Designing a nanobody against a Bacteroidota RNA-binding protein

How can a binder cover greasy side chains when charged ones lie among them? Burying nonpolar surface is favorable, but taking a charge out of water is costly unless it finds a partner. That is the problem on this mostly helical site of an RNA-binding protein from Bacteroidota, shown here as what may be a single domain.

Target: MYKKKDDRKNESLELKDVIREMLQNYHIEEKFDHTRLLASWERLMGKPIASRTSKLFVKDNVLFVRLTSAPLKSEMNLNKAKVLDIFKKEFGEKVLKDIVFQ

Starting nanobody: QVKLEESGGGLVQAGGSLRLSCAASGSLSSFSFVGWFRQAPGKEREFVADIFLSVSEIYYADSVKGRFTIYRDNYKNTVYLQMNSLKPEDTAVYYCNAYSFALGRSYWGQGTQVTVSS

In silico complex, binder last:
Amino acid sequence: MYKKKDDRKNESLELKDVIREMLQNYHIEEKFDHTRLLASWERLMGKPIASRTSKLFVKDNVLFVRLTSAPLKSEMNLNKAKVLDIFKKEFGEKVLKDIVFQ
Amino acid sequence: QVKLEESGGGLVQAGGSLRLSCAASGSLSSFSFVGWFRQAPGKEREFVADIFLSVSEIYYADSVKGRFTIYRDNYKNTVYLQMNSLKPEDTAVYYCNAYSFALGRSYWGQGTQVTVSS
């Protein structure tokens, strides 16, 4: 019994190709949104906070912020919800799930 | 409603000193940070120094460490920038900046010119 090899191969290759394109497009869009977010840090948080920021990156939709000031780190942790809201208003509700001040 | 007024700029020879003043029309205690930025011709405005007012923590740009000193006088609602060992590359308009984290906004003075001649 001859199976229609082209149909089955086409469905498998087409599905695999669609899934790969979706993953690449999602990854590219997510990386672009995070790049825009990181570039906006000084504008949204202000120059005094930016000048005390030594490292800033996004991993798994969590923004990691290393601050050179222990008292500022304490204040930012107390106001984490406000900081998250600032970024959610600018970039959408799903851009970040948390911020970690270290 | 808050106004910041800078003063103390001028022309000085290299190696000289100037003291800049930033007087606030309201209480300094209403801000989180107060400090100084500068802008040289053809360059972007850059950070110089500031004070995290609640704990008096001070931060300097690397280019001015050891030469500039920032301090405040709460009775006069004024922040000072003592600039020593001035260099021609310190020539810029110097701006006072006050930042309120609670309001999420900055307040800027109009700037004072500092010119360091060789």

Every structure and outcome here comes from computer prediction, and none from an assay. Residues are numbered sequentially along each chain, not by an antibody scheme. Each mutant is made from the best design so far, the incumbent, and compared with it.

1. The binder's D50, in CDR2, forms a salt bridge with the target's R52. What does the swap D50Y do to binding? Result: It is predicted to impair binding, and the starting design stays. The model cannot place the mutant with confidence. A bulky, neutral ring probably makes a poor substitute for a small carboxylate beside arginine.

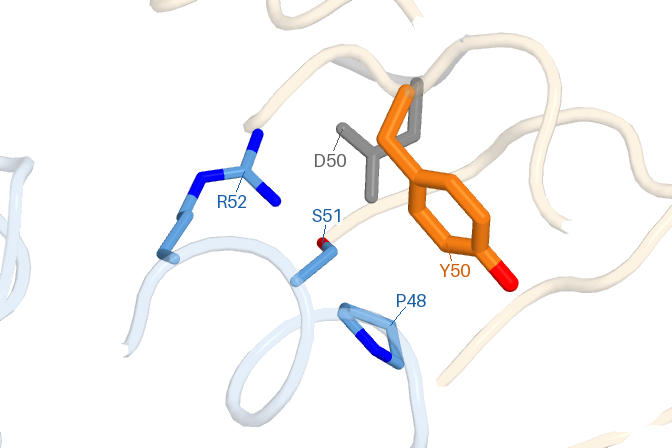
D50Y, laid onto the earlier design's pose near the target's P48, S51 and R52, with the old side chain gray, the new one orange and target residues blue. Dashes in these pictures mark polar contacts in a single prediction; the text goes by what most predictions agree on, which may be fewer bonds.

2. The binder's F52, in CDR2, rests on the target's P71 and L72, while G104, in CDR3, has no lasting contact. If the incumbent acquires F52M and G104I, which way would binding move? Result: Upward, the model predicts, and both swaps are kept. M52 covers the same two residues, and I104 reaches the target's M45 and I86. The added nonpolar contact is a plausible cause, but the two swaps' contributions cannot be separated.

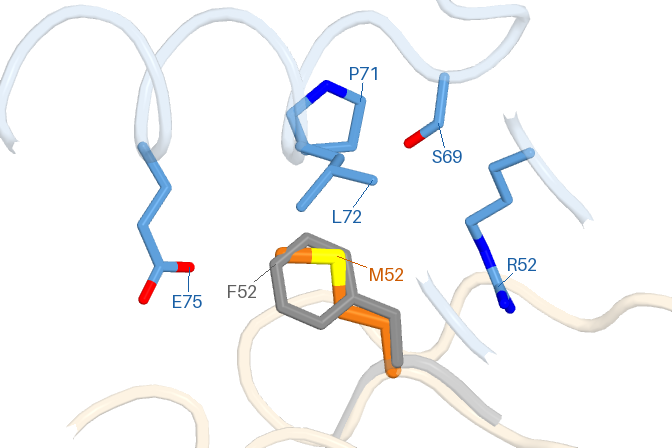
F52M, with the target's R52, S69, P71, L72 and E75.

3. The binder's I104 now lies against the target's M45 and I86. Is my colleague right that I104S binds more poorly? Result: Yes, according to the prediction, so isoleucine stays. S104 hydrogen-bonds to the target's K82, and the binder's F101 picks up M45. Neither seems to make up for losing a branched hydrocarbon on this greasy patch.

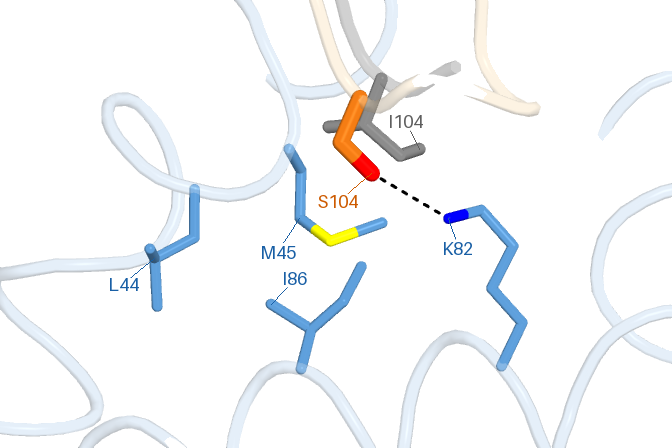
I104S, with the target's L44, M45, K82 and I86.

4. Up, down or flat: how does D50V, replacing the binder aspartate that pairs with the target's R52, affect binding? Result: Sharply down in the prediction, and the swap is dropped. No reliable bound arrangement emerges. Valine is much smaller than tyrosine, so the missing charge explains both outcomes better than bulk alone does.

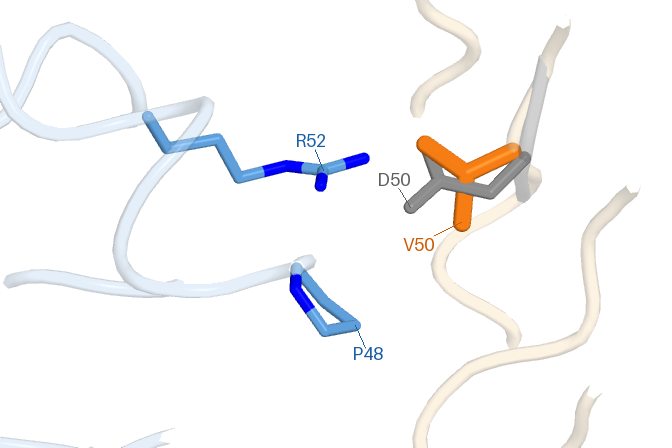
D50V, laid onto the earlier design's pose, with the target's P48 and R52.

5. In the incumbent, Y59 of CDR2 leans on the target's R52 and makes hydrogen bonds to T68, including its backbone. What does Y59R do? Result: It weakens predicted binding and is discarded. R59 hydrogen-bonds to the target's S51 and still touches R52, while the binder's E57 loses contact with P71. Giving up T68 and bringing two positive charges together may both cost something.

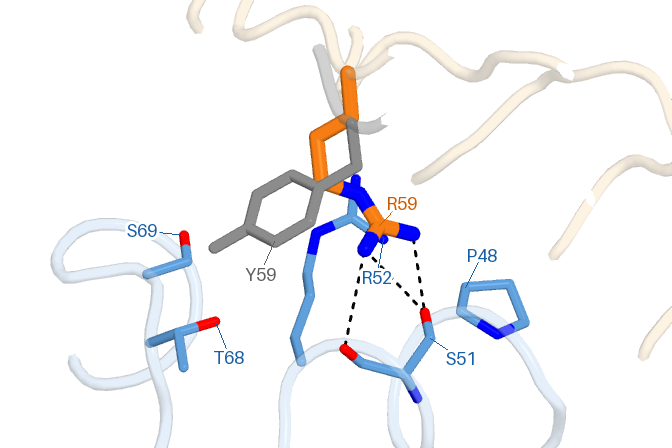
Y59R, with the target's P48, S51, R52, T68 and S69.

6. The binder's E57, in CDR2, makes a salt bridge with the target's R52, hydrogen-bonds to S69 and touches P71. Where would binding go with E57L? Result: Far downward, most likely, so glutamate remains. The modelled placement becomes uncertain. Leucine can make neither polar interaction, which suggests that nonpolar contact is not enough here.

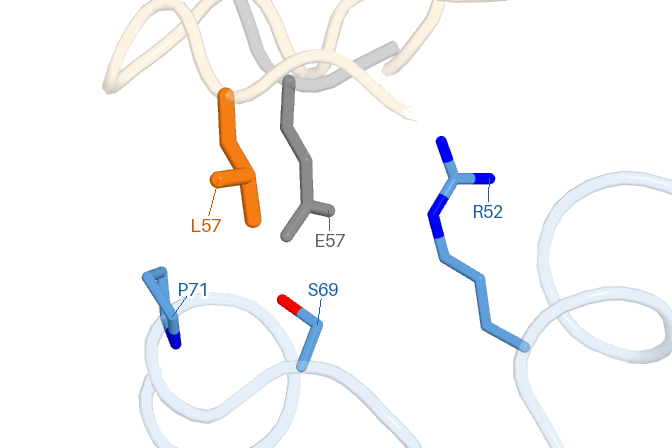
E57L, with the target's R52, S69 and P71.

7. Y59G removes the binder side chain that meets the target's R52 and T68. Is it true that this mutant binds less well? Result: Yes, it is computed to bind less well, and the incumbent stands. G59 holds no consistent contact. Since weakening occurs without an added charge, the tyrosine itself appears useful.

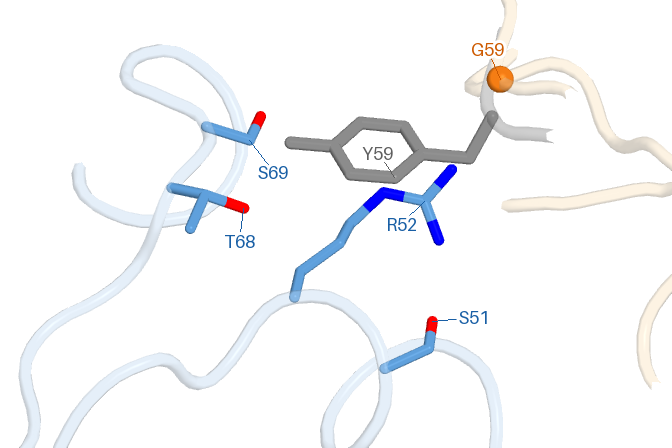
Y59G, with the target's S51, R52, T68 and S69.

8. The binder's F101, in CDR3, sits against the target's I49, E75, M76 and N79. Is F101L up, down or flat? Result: Predicted binding goes up, and this mutant becomes the incumbent. L101 keeps I49 and E75 and trades M76 and N79 for L72. The binder's framework residue F47 also gains contact with the target's K47. A smaller nonpolar side chain may let the surfaces settle together better.

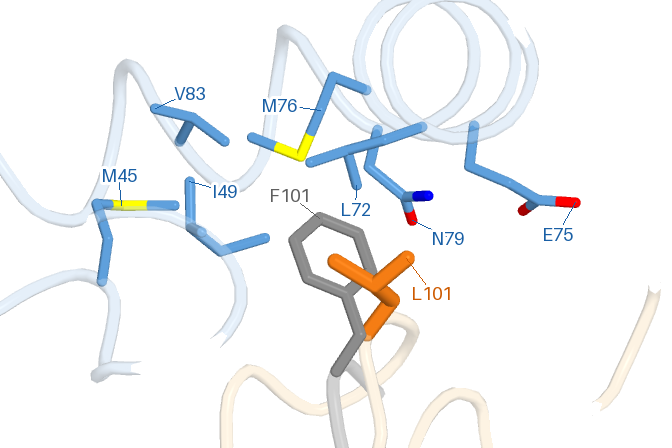
F101L, with the target's I49, L72, E75, M76 and N79 among the residues drawn.

9. The binder's I58, in CDR2, has no regular contact with the target. What effect does I58T have? Result: It enhances predicted binding and is carried forward. T58 only grazes the target's R52, and the binder's Y59 loses its hydrogen bond to T68. These contacts do not explain the gain.

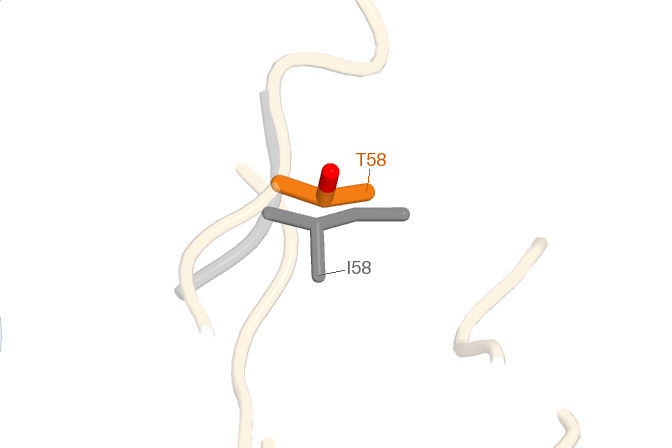
I58T, with no target residue close enough to be drawn.

10. The binder's S32, in CDR1, also lacks a steady partner. Suppose the incumbent acquires S32N: which way would binding move? Result: Probably nowhere; the prediction is about flat, so serine stays. N32 just brushes the target's E75, apparently too lightly to matter.

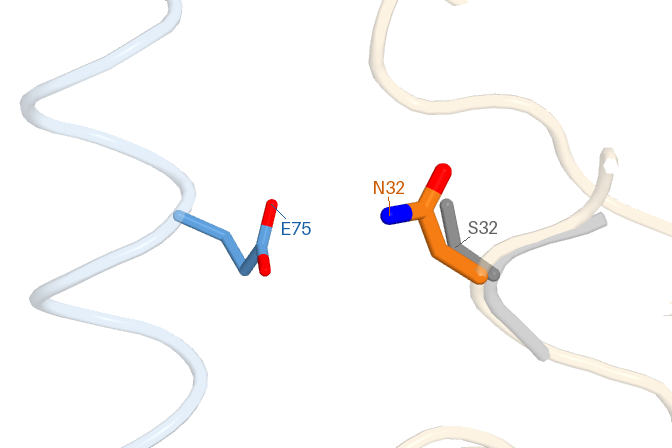
S32N, with the target's E75.

11. In CDR2, V55 touches the target's P71, while E57 engages R52 and S69. Does the V55W, E57Y mutant bind more poorly, as my colleague thinks? Result: Yes, much more poorly in the model, and neither swap is kept. Both rings lie on P71, but the salt bridge and hydrogen bond from position 57 are gone. Losing the acid fits the E57L outcome, although tryptophan may share the blame.

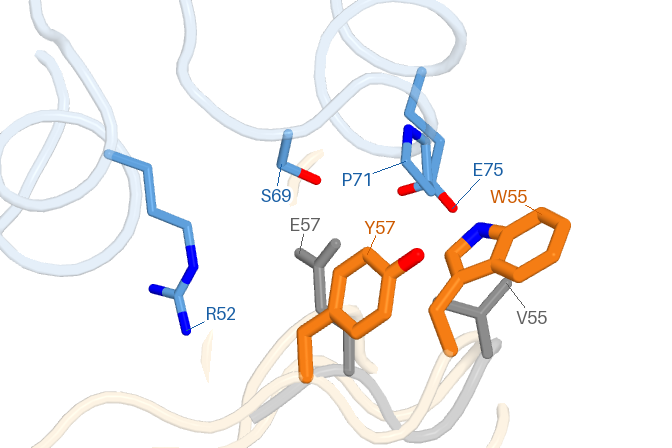
V55W and E57Y, with the target's R52, S69, P71 and E75.

12. The binder's F33, in CDR1, covers the target's P48, R52 and L72. Its Y99, in CDR3, contacts M45, P48 and I49 and hydrogen-bonds to the M45 backbone. Up, down or flat for F33D with Y99R? Result: Steeply down, as computed, and both are dropped. The model finds no dependable placement. Two charges replacing rings on a largely nonpolar surface could be the cause, though neither swap is tested alone.

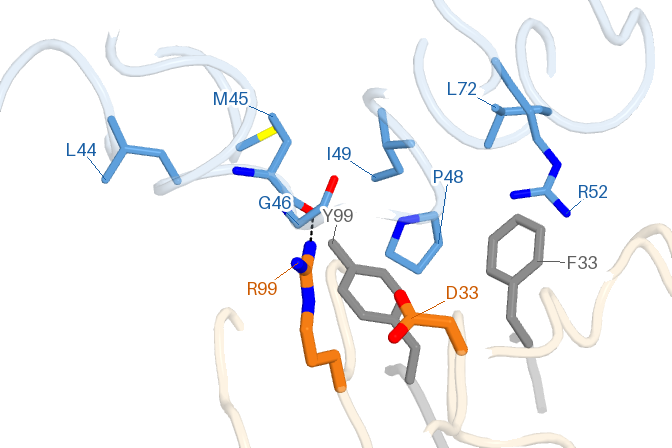
F33D and Y99R, with target residues including M45, P48, I49, R52 and L72.

13. What does F33Y do, adding a hydroxyl to the binder ring that meets the target's P48, R52 and L72? Result: It lowers predicted binding, so phenylalanine stays. Y33 keeps P48 and R52, but both it and the binder's M52 lose L72. The hydroxyl may disturb that packing, at a cost that a new hydrogen bond from the binder's A102 backbone to the target's K82 does not repay.

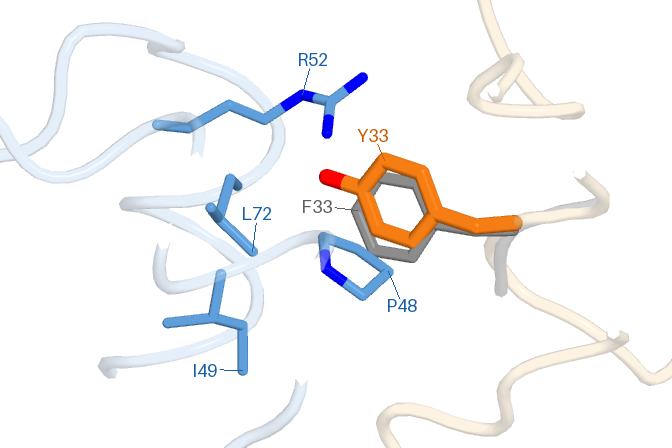
F33Y, with the target's P48, I49, R52 and L72.

14. If D50E lengthens the binder acid that bridges to the target's R52, where would binding head? Result: Downward, the model expects, and aspartate is retained. E50 still pairs with R52, and the binder's S32 gains a hydrogen bond to the target's E75. However, the binder's E57 loses its salt bridge, F47 leaves the target's K47, and Y59 leaves S51. The extra methylene seems to push neighboring contacts out of alignment.

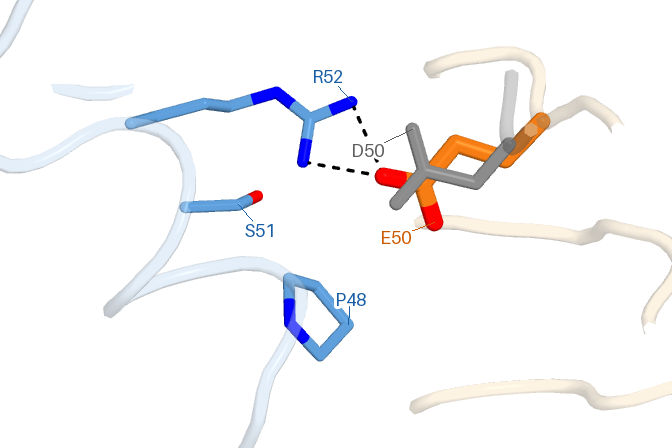
D50E, with the target's P48, S51 and R52.

15. E57D shortens the binder acid that holds the target's R52 and S69. Is my colleague right to expect poorer binding? Result: No, predicted binding is comparable, and the incumbent keeps glutamate. D57 preserves the salt bridge without the hydrogen bond to S69. Charge therefore appears to matter more here than length.

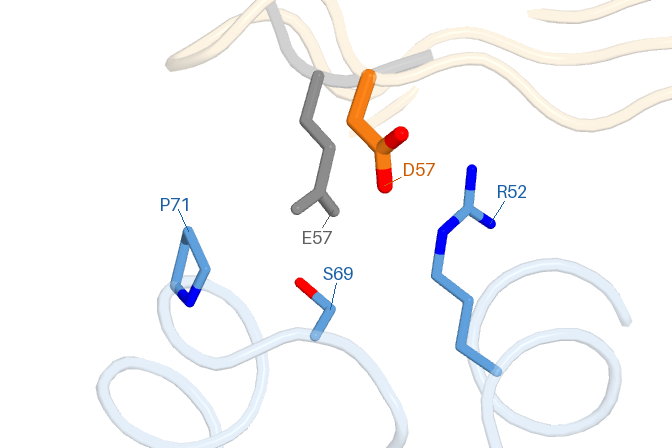
E57D, with the target's R52, S69 and P71.

16. Is binding up, down or flat when F33N replaces the binder ring lying on the target's P48, R52 and L72? Result: Down, by prediction, and the swap is set aside. N33 touches only P48. A short polar side chain probably cannot span this surface, and, like tyrosine, it misses L72.

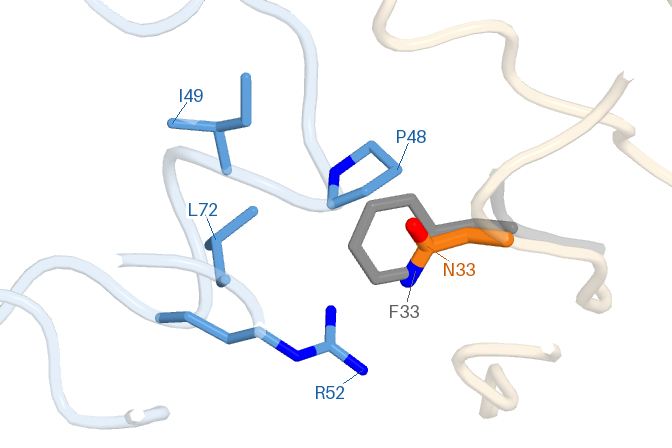
F33N, with the target's P48, I49, R52 and L72.

The best design overall is the mutant from paragraph 9. It carries F52M, I58T, F101L and G104I, has a confidently modelled interface, and is predicted to bind far better than the start.

Final nanobody: QVKLEESGGGLVQAGGSLRLSCAASGSLSSFSFVGWFRQAPGKEREFVADIMLSVSETYYADSVKGRFTIYRDNYKNTVYLQMNSLKPEDTAVYYCNAYSLALIRSYWGQGTQVTVSS

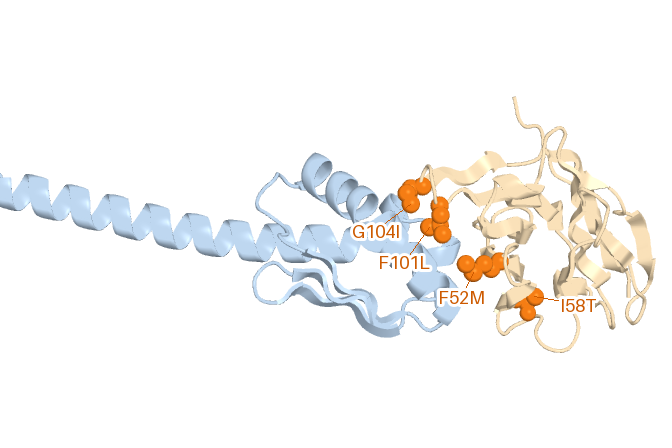
The whole final complex, with the target pale blue, the binder pale orange and the side chains that differ from the start as orange spheres.

What does this target want from a binder? The predictions favor two acids facing its R52: aspartate specifically at binder position 50, and either glutamate or aspartate at 57.

Around those charges, they favor well-fitted nonpolar side chains. These are phenylalanine at 33 over the target's P48 and L72, leucine at 101 against I49, and isoleucine at 104 on M45 and I86. Tyrosine is preferred at 59, near the target's S51, and threonine does better than isoleucine at 58 for unclear reasons. The binder's M52 and V55 cover the target's P71, Y99 lies over M45, P48 and I49, and F37 and F47 meet K47, though none of these is tested alone.

The predictions argue against removing either acid, lengthening the one at 50, putting arginine or glycine at 59, or adding polar groups at 33 or 104.